# Shaping a minibinder against a bacterial PPM-type phosphatase domain-containing protein

The target is a bacterial PPM-type phosphatase domain-containing protein, and the sequence here may be just one domain of it. The binding site spans strands, neighboring helices and loops, mixing hydrophobic side chains with accessible backbone groups.

Target sequence: MNNTYCDGMWARFLSSQCLRDDFKSGPKSSDLKDIFNFASSSTESAEDFERRFPVIAHIDLYGHTAVDGYSYIRLVENELPEIRKLAEEGRETDIVKQIDDLMRFIELGVNNVDGDVILLVFDGM

Starting minibinder, 63 residues: SKEEMEALIEKLAAGTISDEEVVTLLRLMRELKASKLERIEVGRNLVQQFSVEQIISFVEQAQ

Predicted structure:
């Protein structure tokens, strides 16, 4: 059992067109803590977590992490679908819905920012 | 110009880009509507070379 625990987590896209809020500009996802805690609880150790979910494991649960375009592709195409499958097998319906919502949030954000660099920022607390 | 943007992308990839040049690159990408691949590649190189706080600052300055 991995002992990592997330108290709160939000994702947002960093946009050159949002001026007012320091790193909080632009719309944010819903709280992602349940996804992170489920993924962590599904692994045997921090090493197992890193091996199975390397993008998620590198997100600072208590800080800010920028995730580049190749990493978010791995997140969307491999890591989130694997966690989703585990959640389905476990009948964790709320986690499945939260993952689907997050993947839609990422897809919409990538497609709605014309010309800007694509960076997904995760903010933990 | 597109040539200037491409040159700055190359400097970023080589690790020789200055902070001021990053801001210029971000402005050019918006003005010239950089391709999705360019936007992803620039993001990757920024994450490899700068802290999140620095990147946020560059994005704010590129307004």
């Amino acid at each position: 059992m991995n002992n990592t625990y997330c108290d709160g987590m939000w994702a947002r896209f960093l946009s050159s067109q949002c001026l007012r809020d320091d790193f909080k500009s632009g719309p944010k996802s819903s709280d992602l803590k349940d996804i992170f805690n489920f993924a962590s609880s599904s692994t045997e150790s921090a090493e197992d977590f890193e091996r199975r979910f390397p993008v998620i494991a590198h997100i600072d649960l208590y800080g800010h992490t920028a995730v580049d375009g190749y990493s978010y592709i791995r997140l969307v195409e491999n890591e989130l679908p694997e966690i989703r499958k585990l959640a389905e097998e476990g009948r964790e319906t709320d986690i499945v819905k939260q993952i689907d919502d997050l993947m839609r949030f990422i897809e919409l954000g990538v497609n709605n920012v014309d010309g800007d660099v694509i960076l997904l920022v995760f903010d933990g607390m | 110009s597109k040539e200037e943007m491409e040159a700055l992308i190359e400097k970023l990839a080589a690790g020789t880009i200055s902070d001021e040049e990053v801001v210029t690159l971000l402005r050019l990408m918006r003005e010239l509507k950089a391709s999705k691949l360019e936007r992803i590649e620039v993001g990757r190189n920024l994450v490899q070379q700068f802290s999140v706080e620095q990147i946020i600052s560059f994005v704010e300055q590129a307004q």

All the structures and binding effects described here are computed, and none has been measured.

The starting binder mainly uses helices 3 and 4. On helix 3, R39 hydrogen bonds to the target backbone around D116, I40 meets target G69 and I118, and V47 rests on target A66 and L119. On helix 4, V52 covers target H64, T65 and A66, I55 meets target L119, and I56 and V59 lie against target L14. Each variant makes substitutions in the binder, starting from the best design so far.

## 1. R39K

Consider R39K, on helix 3. Predicted affinity is about the same as for the starting design. Arginine hydrogen bonds to the backbone of target V113 and D116, whereas lysine bonds to that of G115 and still lies against D116 and I118. Either long, positive side chain seems to suit this loop here. R39 stays.

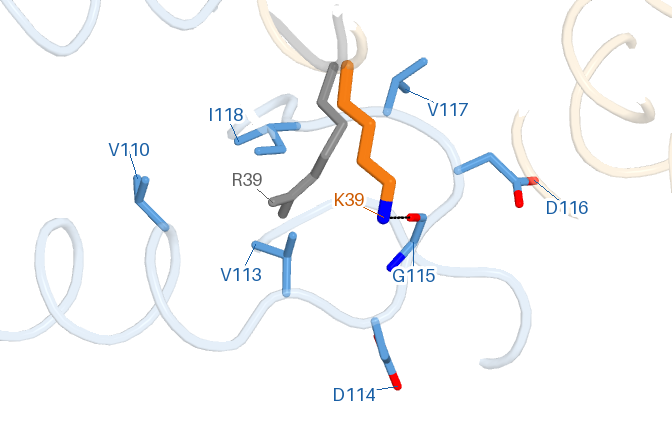
R39K beside target V113, G115, D116 and I118, with the old side chain gray, the new one orange and target residues blue. The close-ups each come from a single predicted structure, whose polar contacts are dashed; some don't hold up in repeat predictions, and the text doesn't count them.

## 2. V52I

Given V52I, on helix 4, we would expect diminished binding. Valine sits against target H64, T65 and A66, but with isoleucine the binder cannot be placed reliably. There may be little room for an extra carbon against this strand.

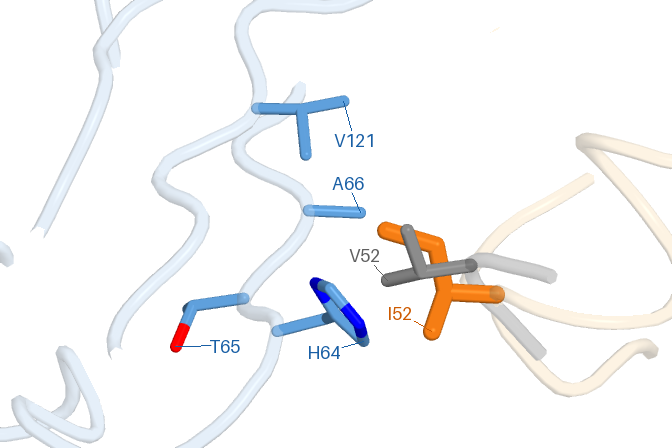
V52I with target H64, T65, A66 and V121.

## 3. A34H/I55T/Q63F

Assessed computationally, A34H/I55T/Q63F underperforms the starting design. Binder A34 has no stable contact, I55 meets target L119, and the terminal Q63 hydrogen bonds to the backbone of target S16. Threonine is less hydrophobic than isoleucine, and a phenylalanine side chain cannot make that bond. Either could matter, but the variant's binding mode is uncertain.

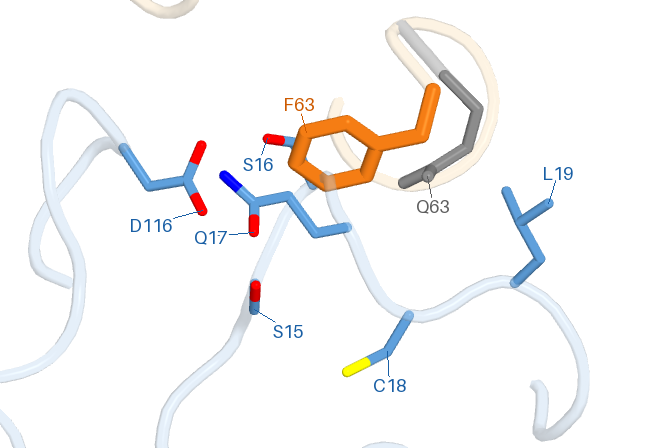
Q63F near target S16, Q17 and L19, with the variant laid onto the earlier design's pose.

## 4. L26I/L46V/V59P

It would seem that L26I/L46V/V59P leaves predicted affinity lower. Binder L26 and L46 only graze target V117, while V59 rests on target L14 and S16. No dependable arrangement emerges for the variant. Proline may disrupt helix 4, although its effect is not isolated.

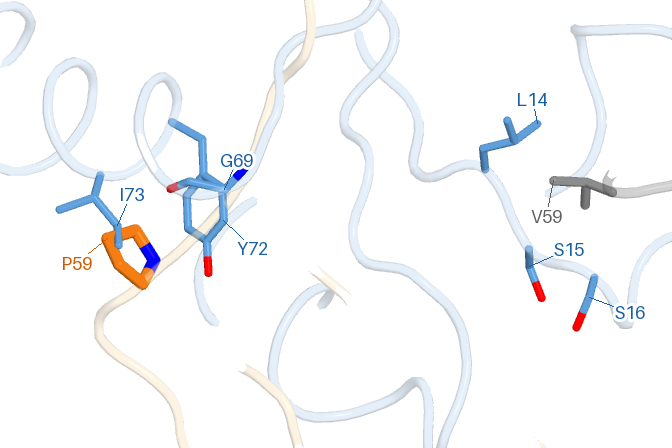
V59P near target L14, S15 and S16, with the variant overlaid on the earlier pose.

## 5. E60R

Consider E60R, on helix 4. Computed affinity is lowered. The glutamate only brushes target L19, and the charge-reversed variant has no clear placement, so the contacts do not explain the loss.

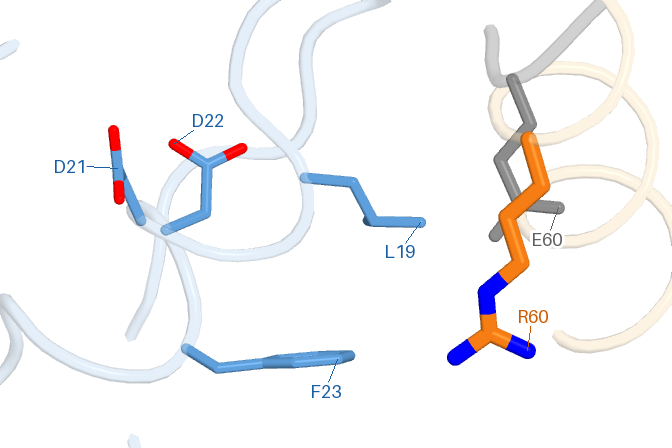
E60R with target L19, D21, D22 and F23.

## 6. I40L

Given I40L, on helix 3, we would expect greatly improved binding. Isoleucine contacts target G69 and I118, while leucine lies on G69 and Y70. Neighboring binder E41 also gains packing and a hydrogen bond with target Y70.

Glycine has no side chain, so it leaves room on the target helix for a partner to approach closely. Moving the branch one carbon outward probably lets leucine fit that surface better, and leucine also favors helices more than isoleucine does. This becomes the best design so far.

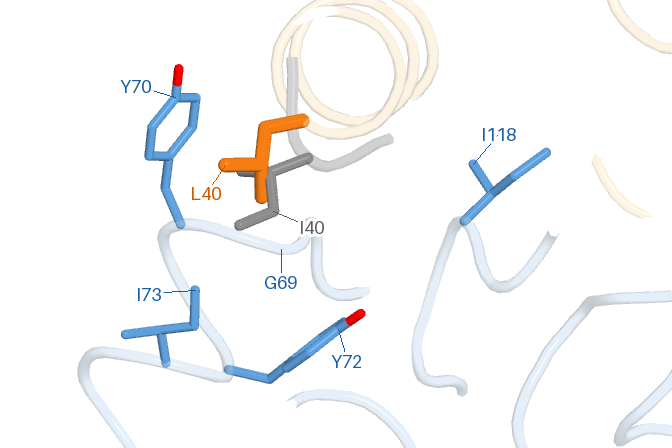
I40L with target G69, Y70, I73 and I118.

## 7. R39F/L40G/G43V

Assessed against the I40L design, R39F/L40G/G43V is predicted to perform far worse. Phenylalanine cannot reproduce R39's hydrogen bonds to the backbone of target G115 and V117, and glycine removes the side chain covering target G69 and Y70. Valine adds bulk where binder G43 approaches target D68, I118 and L119. All could contribute, though the new geometry is unresolved.

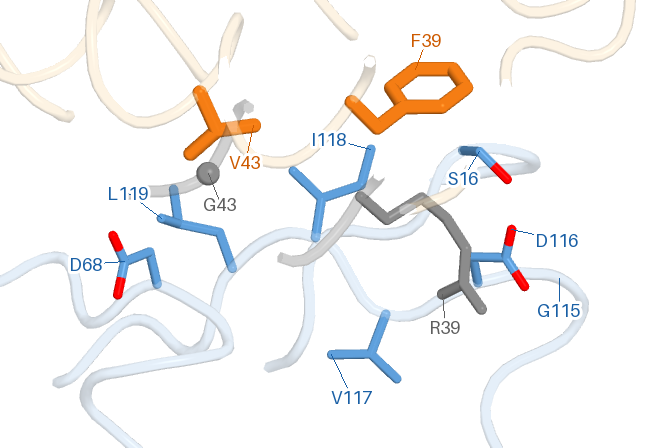
R39F and G43V with target D68, G115, D116, V117 and L119.

## 8. R39K/L40I/V52S

It would seem that R39K/L40I/V52S leaves modelled affinity much lower, with no trustworthy bound structure. Undoing the favorable leucine is a likely cause. Serine also offers less nonpolar surface where V52 meets target H64, A66 and V121, while R39K was roughly neutral alone in the starting design.

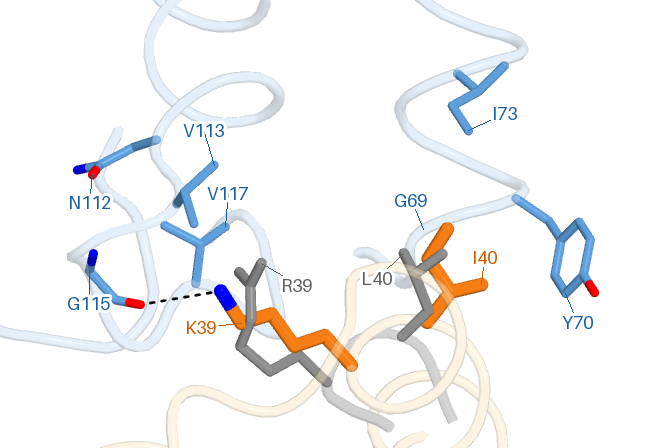
R39K and L40I with target G69, Y70, G115 and V117.

## 9. V59F

Consider V59F, on helix 4. Relative to the best design so far, predicted affinity is raised. Valine contacts target L14, whereas phenylalanine reaches L14, S15 and L119. Binder I55 loosens its contact with target L119, so the ring appears to take over the job of covering these hydrophobic strand residues. V59F is carried forward with I40L.

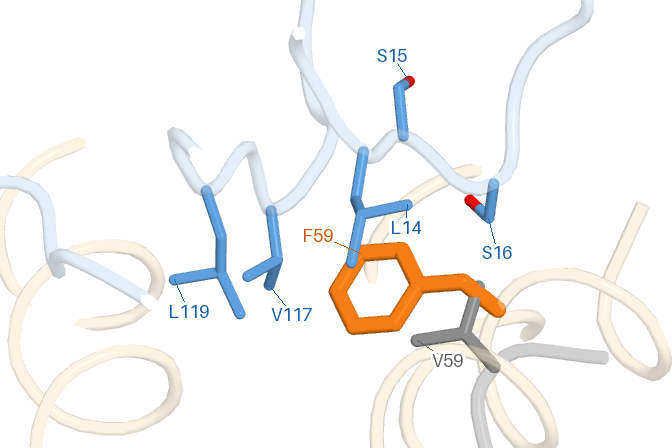
V59F with target L14, S15, V117 and L119.

## 10. I55W

Given I55W, also on helix 4, expected binding is sharply diminished. Isoleucine makes only glancing contact with target L14, A66 and L119, and the tryptophan variant finds no convincing fit. Light contact need not mean spare room: the large indole may crowd the strands or nearby binder F59.

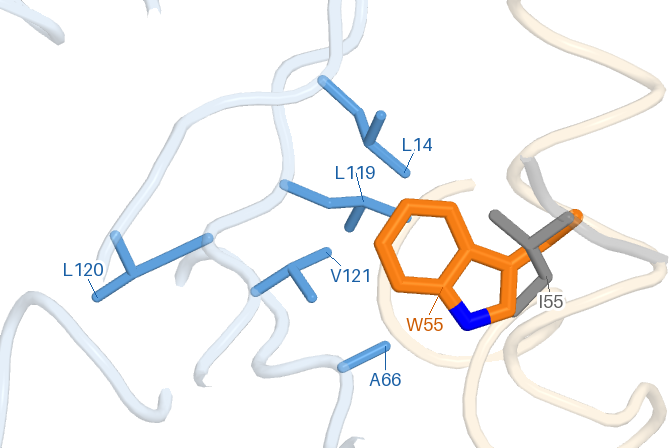
I55W near target L14, A66 and L119, with the variant superimposed on the earlier pose.

## 11. L40I/Q49N/F59V

Assessed together, L40I/Q49N/F59V fall far short of the best design so far in predicted binding. Isoleucine still meets target G69 and Y70, but valine keeps L14 and trades the ring's S15 and L119 contacts for S16. Binder position 49 has no lasting contact either way. Reversing both earlier gains is the simplest explanation.

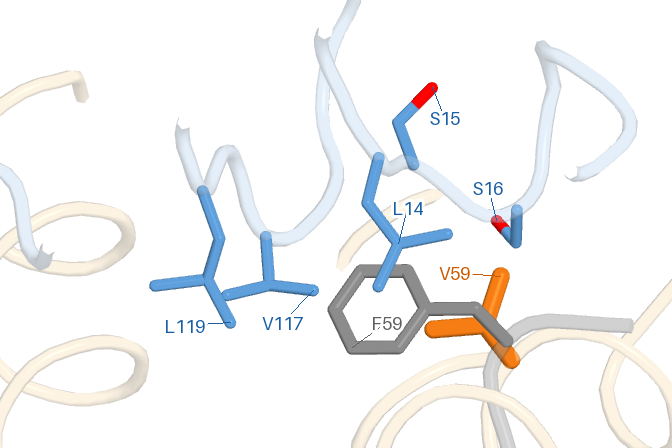
F59V with target L14, S15, S16 and L119.

## 12. E41Q

It would seem that E41Q, on helix 3, leaves predicted affinity about where it was. Glutamine gives up the hydrogen bond to target Y70 and only skims the ring, while binder R44 gains a salt bridge with target D68. Either these changes offset each other or the hydrogen bond is worth little. E41 stays.

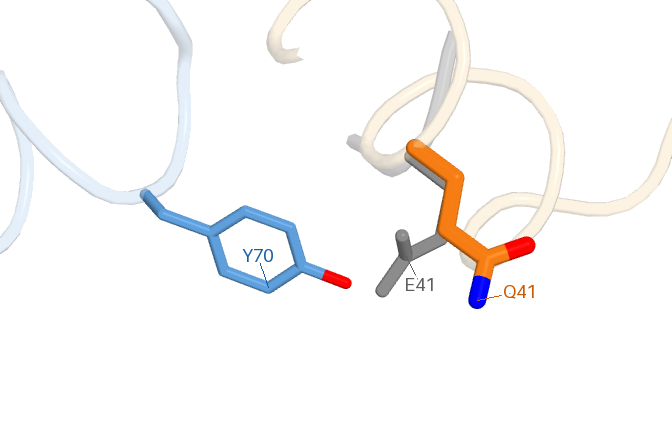
E41Q beside target Y70.

## 13. A34M/R39K/A62S

Consider A34M/R39K/A62S. Computed affinity is greatly lowered. R39 lies against target G115 and D116, whereas lysine contacts S16 and forms a salt bridge with D116. Neither binder M34 nor S62 engages the target steadily.

The binder also shifts, and its F59 loses target S15 and L119. Fresh contacts elsewhere, including binder I56 on target R12, apparently do not compensate. No single substitution can be blamed, but a new salt bridge is no guarantee of a better design.

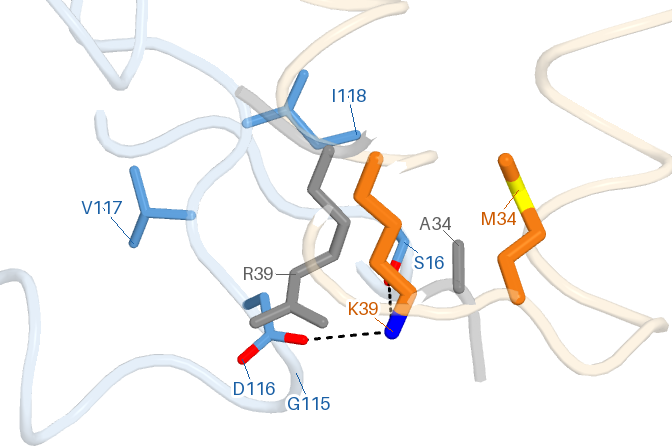
R39K and A34M with target S16, G115 and D116.

## 14. L40H

Given L40H, we would expect weaker binding. Histidine contacts target G69 and Y70 as leucine does, but binder F59 loses target L119 while I55 regains it. The flat, polar imidazole probably suits this patch less well than leucine, even with the same neighbors.

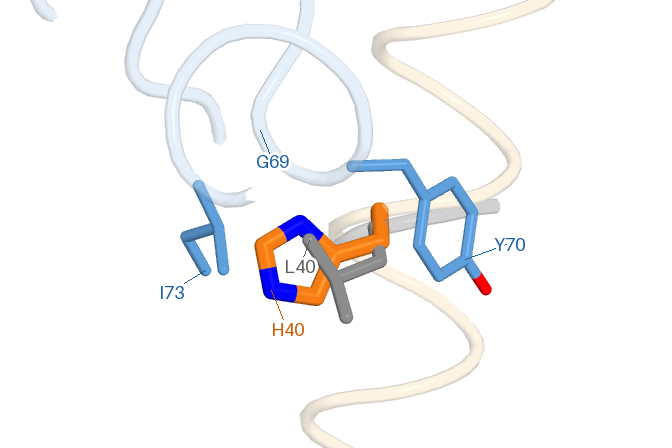
L40H with target G69, Y70 and I73.

## 15. E41Y

Assessed computationally, E41Y performs much like the best design so far. Tyrosine loses the hydrogen bond to target Y70 and makes only faint contact with it. Together with E41Q, this suggests that the bond is dispensable. E41 is again retained.

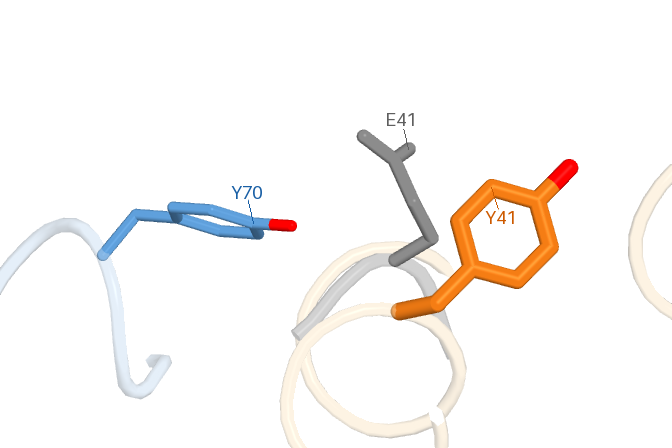
E41Y beside target Y70.

## 16. L32N/Q54R/Q63S

It would seem that L32N/Q54R/Q63S leaves predicted affinity higher. Binder positions 32, on helix 2, and 54, on helix 4, have no persistent target contact before or after. Serine at the terminus drops Q63's slight contact with target S15, S16 and Q17. The contacts do not explain the gain, and all three substitutions are carried forward as a group.

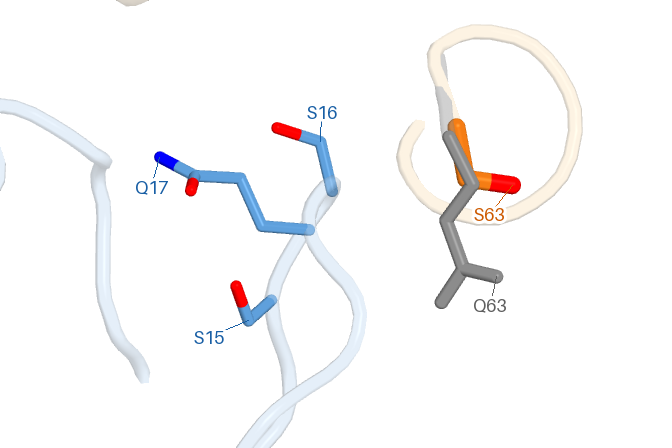
Q63S with target S15, S16 and Q17.

## 17. V47W

Consider V47W, on helix 3. Modelled affinity drops steeply. Valine rests on target A66 and D68, while tryptophan reaches F23, H64, A66, L119 and V121 as the binder shifts. Binder L40 loses target Y70, and binder R30 and R39 lose their hydrogen bonds to the backbone of target S16 and N112, respectively. The indole seems to gain its contacts at the expense of the wider interface.

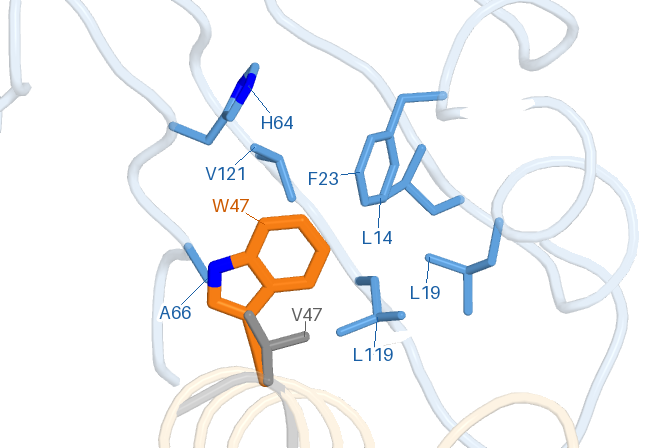
V47W with target F23, H64, A66, L119 and V121, with the old binder laid onto the new pose.

## 18. L40F/F59V/S63Q

Given L40F/F59V/S63Q, expected binding is greatly diminished. Binder F40 keeps target G69 and Y70 and adds Y72 and I73. However, V59 only grazes target L14, S15 and S16 and no longer reaches L119, and binder Q63 makes only light contact. Losing the ring at 59 plausibly contributes, and the effect of L40F alone is unknown.

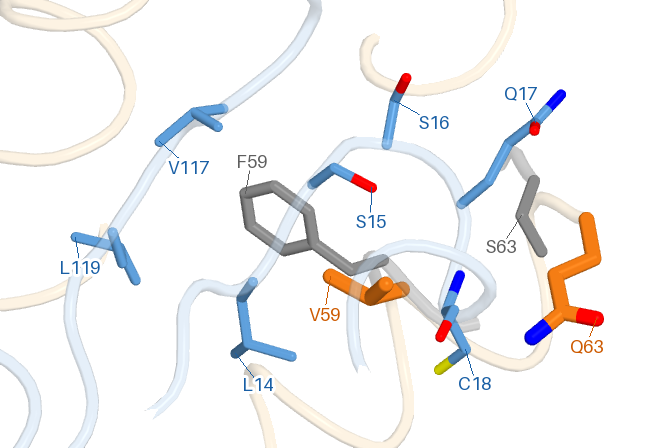
F59V and S63Q with target L14, S15, S16, Q17 and L119.

## What this target wants from a binder

The best design overall is variant 16, which carries L32N/I40L/Q54R/V59F/Q63S. It is predicted to bind far better than the starting design, and its interface is modelled with confidence.

Final sequence: SKEEMEALIEKLAAGTISDEEVVTLLRLMRENKASKLERLEVGRNLVQQFSVERIISFFEQAS

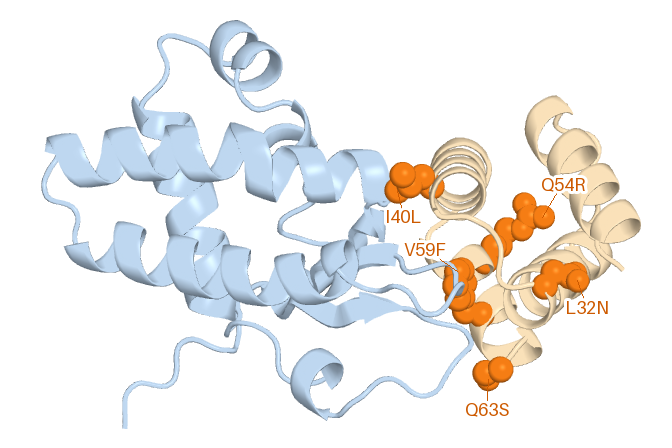
The final complex, with the target pale blue, the binder pale orange and side chains that differ from the start as orange spheres.

The predictions favor well-fitted hydrophobic anchors on both contacting helices: leucine at binder position 40, against target G69 and Y70, and phenylalanine at 59, across target L14, S15 and L119. They also favor keeping compact valines at binder positions 47 and 52, over the strand around target A66.

Around this core, binder R30 and R39 hydrogen bond to the backbone of target loops, and R44 lies against target D68 and Y70. R30 and R44 are untested, while lysine can stand in for R39 in the starting design. Binder position 41 tolerates glutamine or tyrosine, and L32N/Q54R/Q63S is favored as a set.

The predictions argue against tryptophan at binder position 47 or 55, isoleucine at 52, histidine or isoleucine at 40, and arginine at 60. Proline in helix 4 and bulk at 43 are also suspect, though they appear only alongside other substitutions. Extra size looks useful where it reaches nearby hydrophobic surface while leaving the other anchors in place.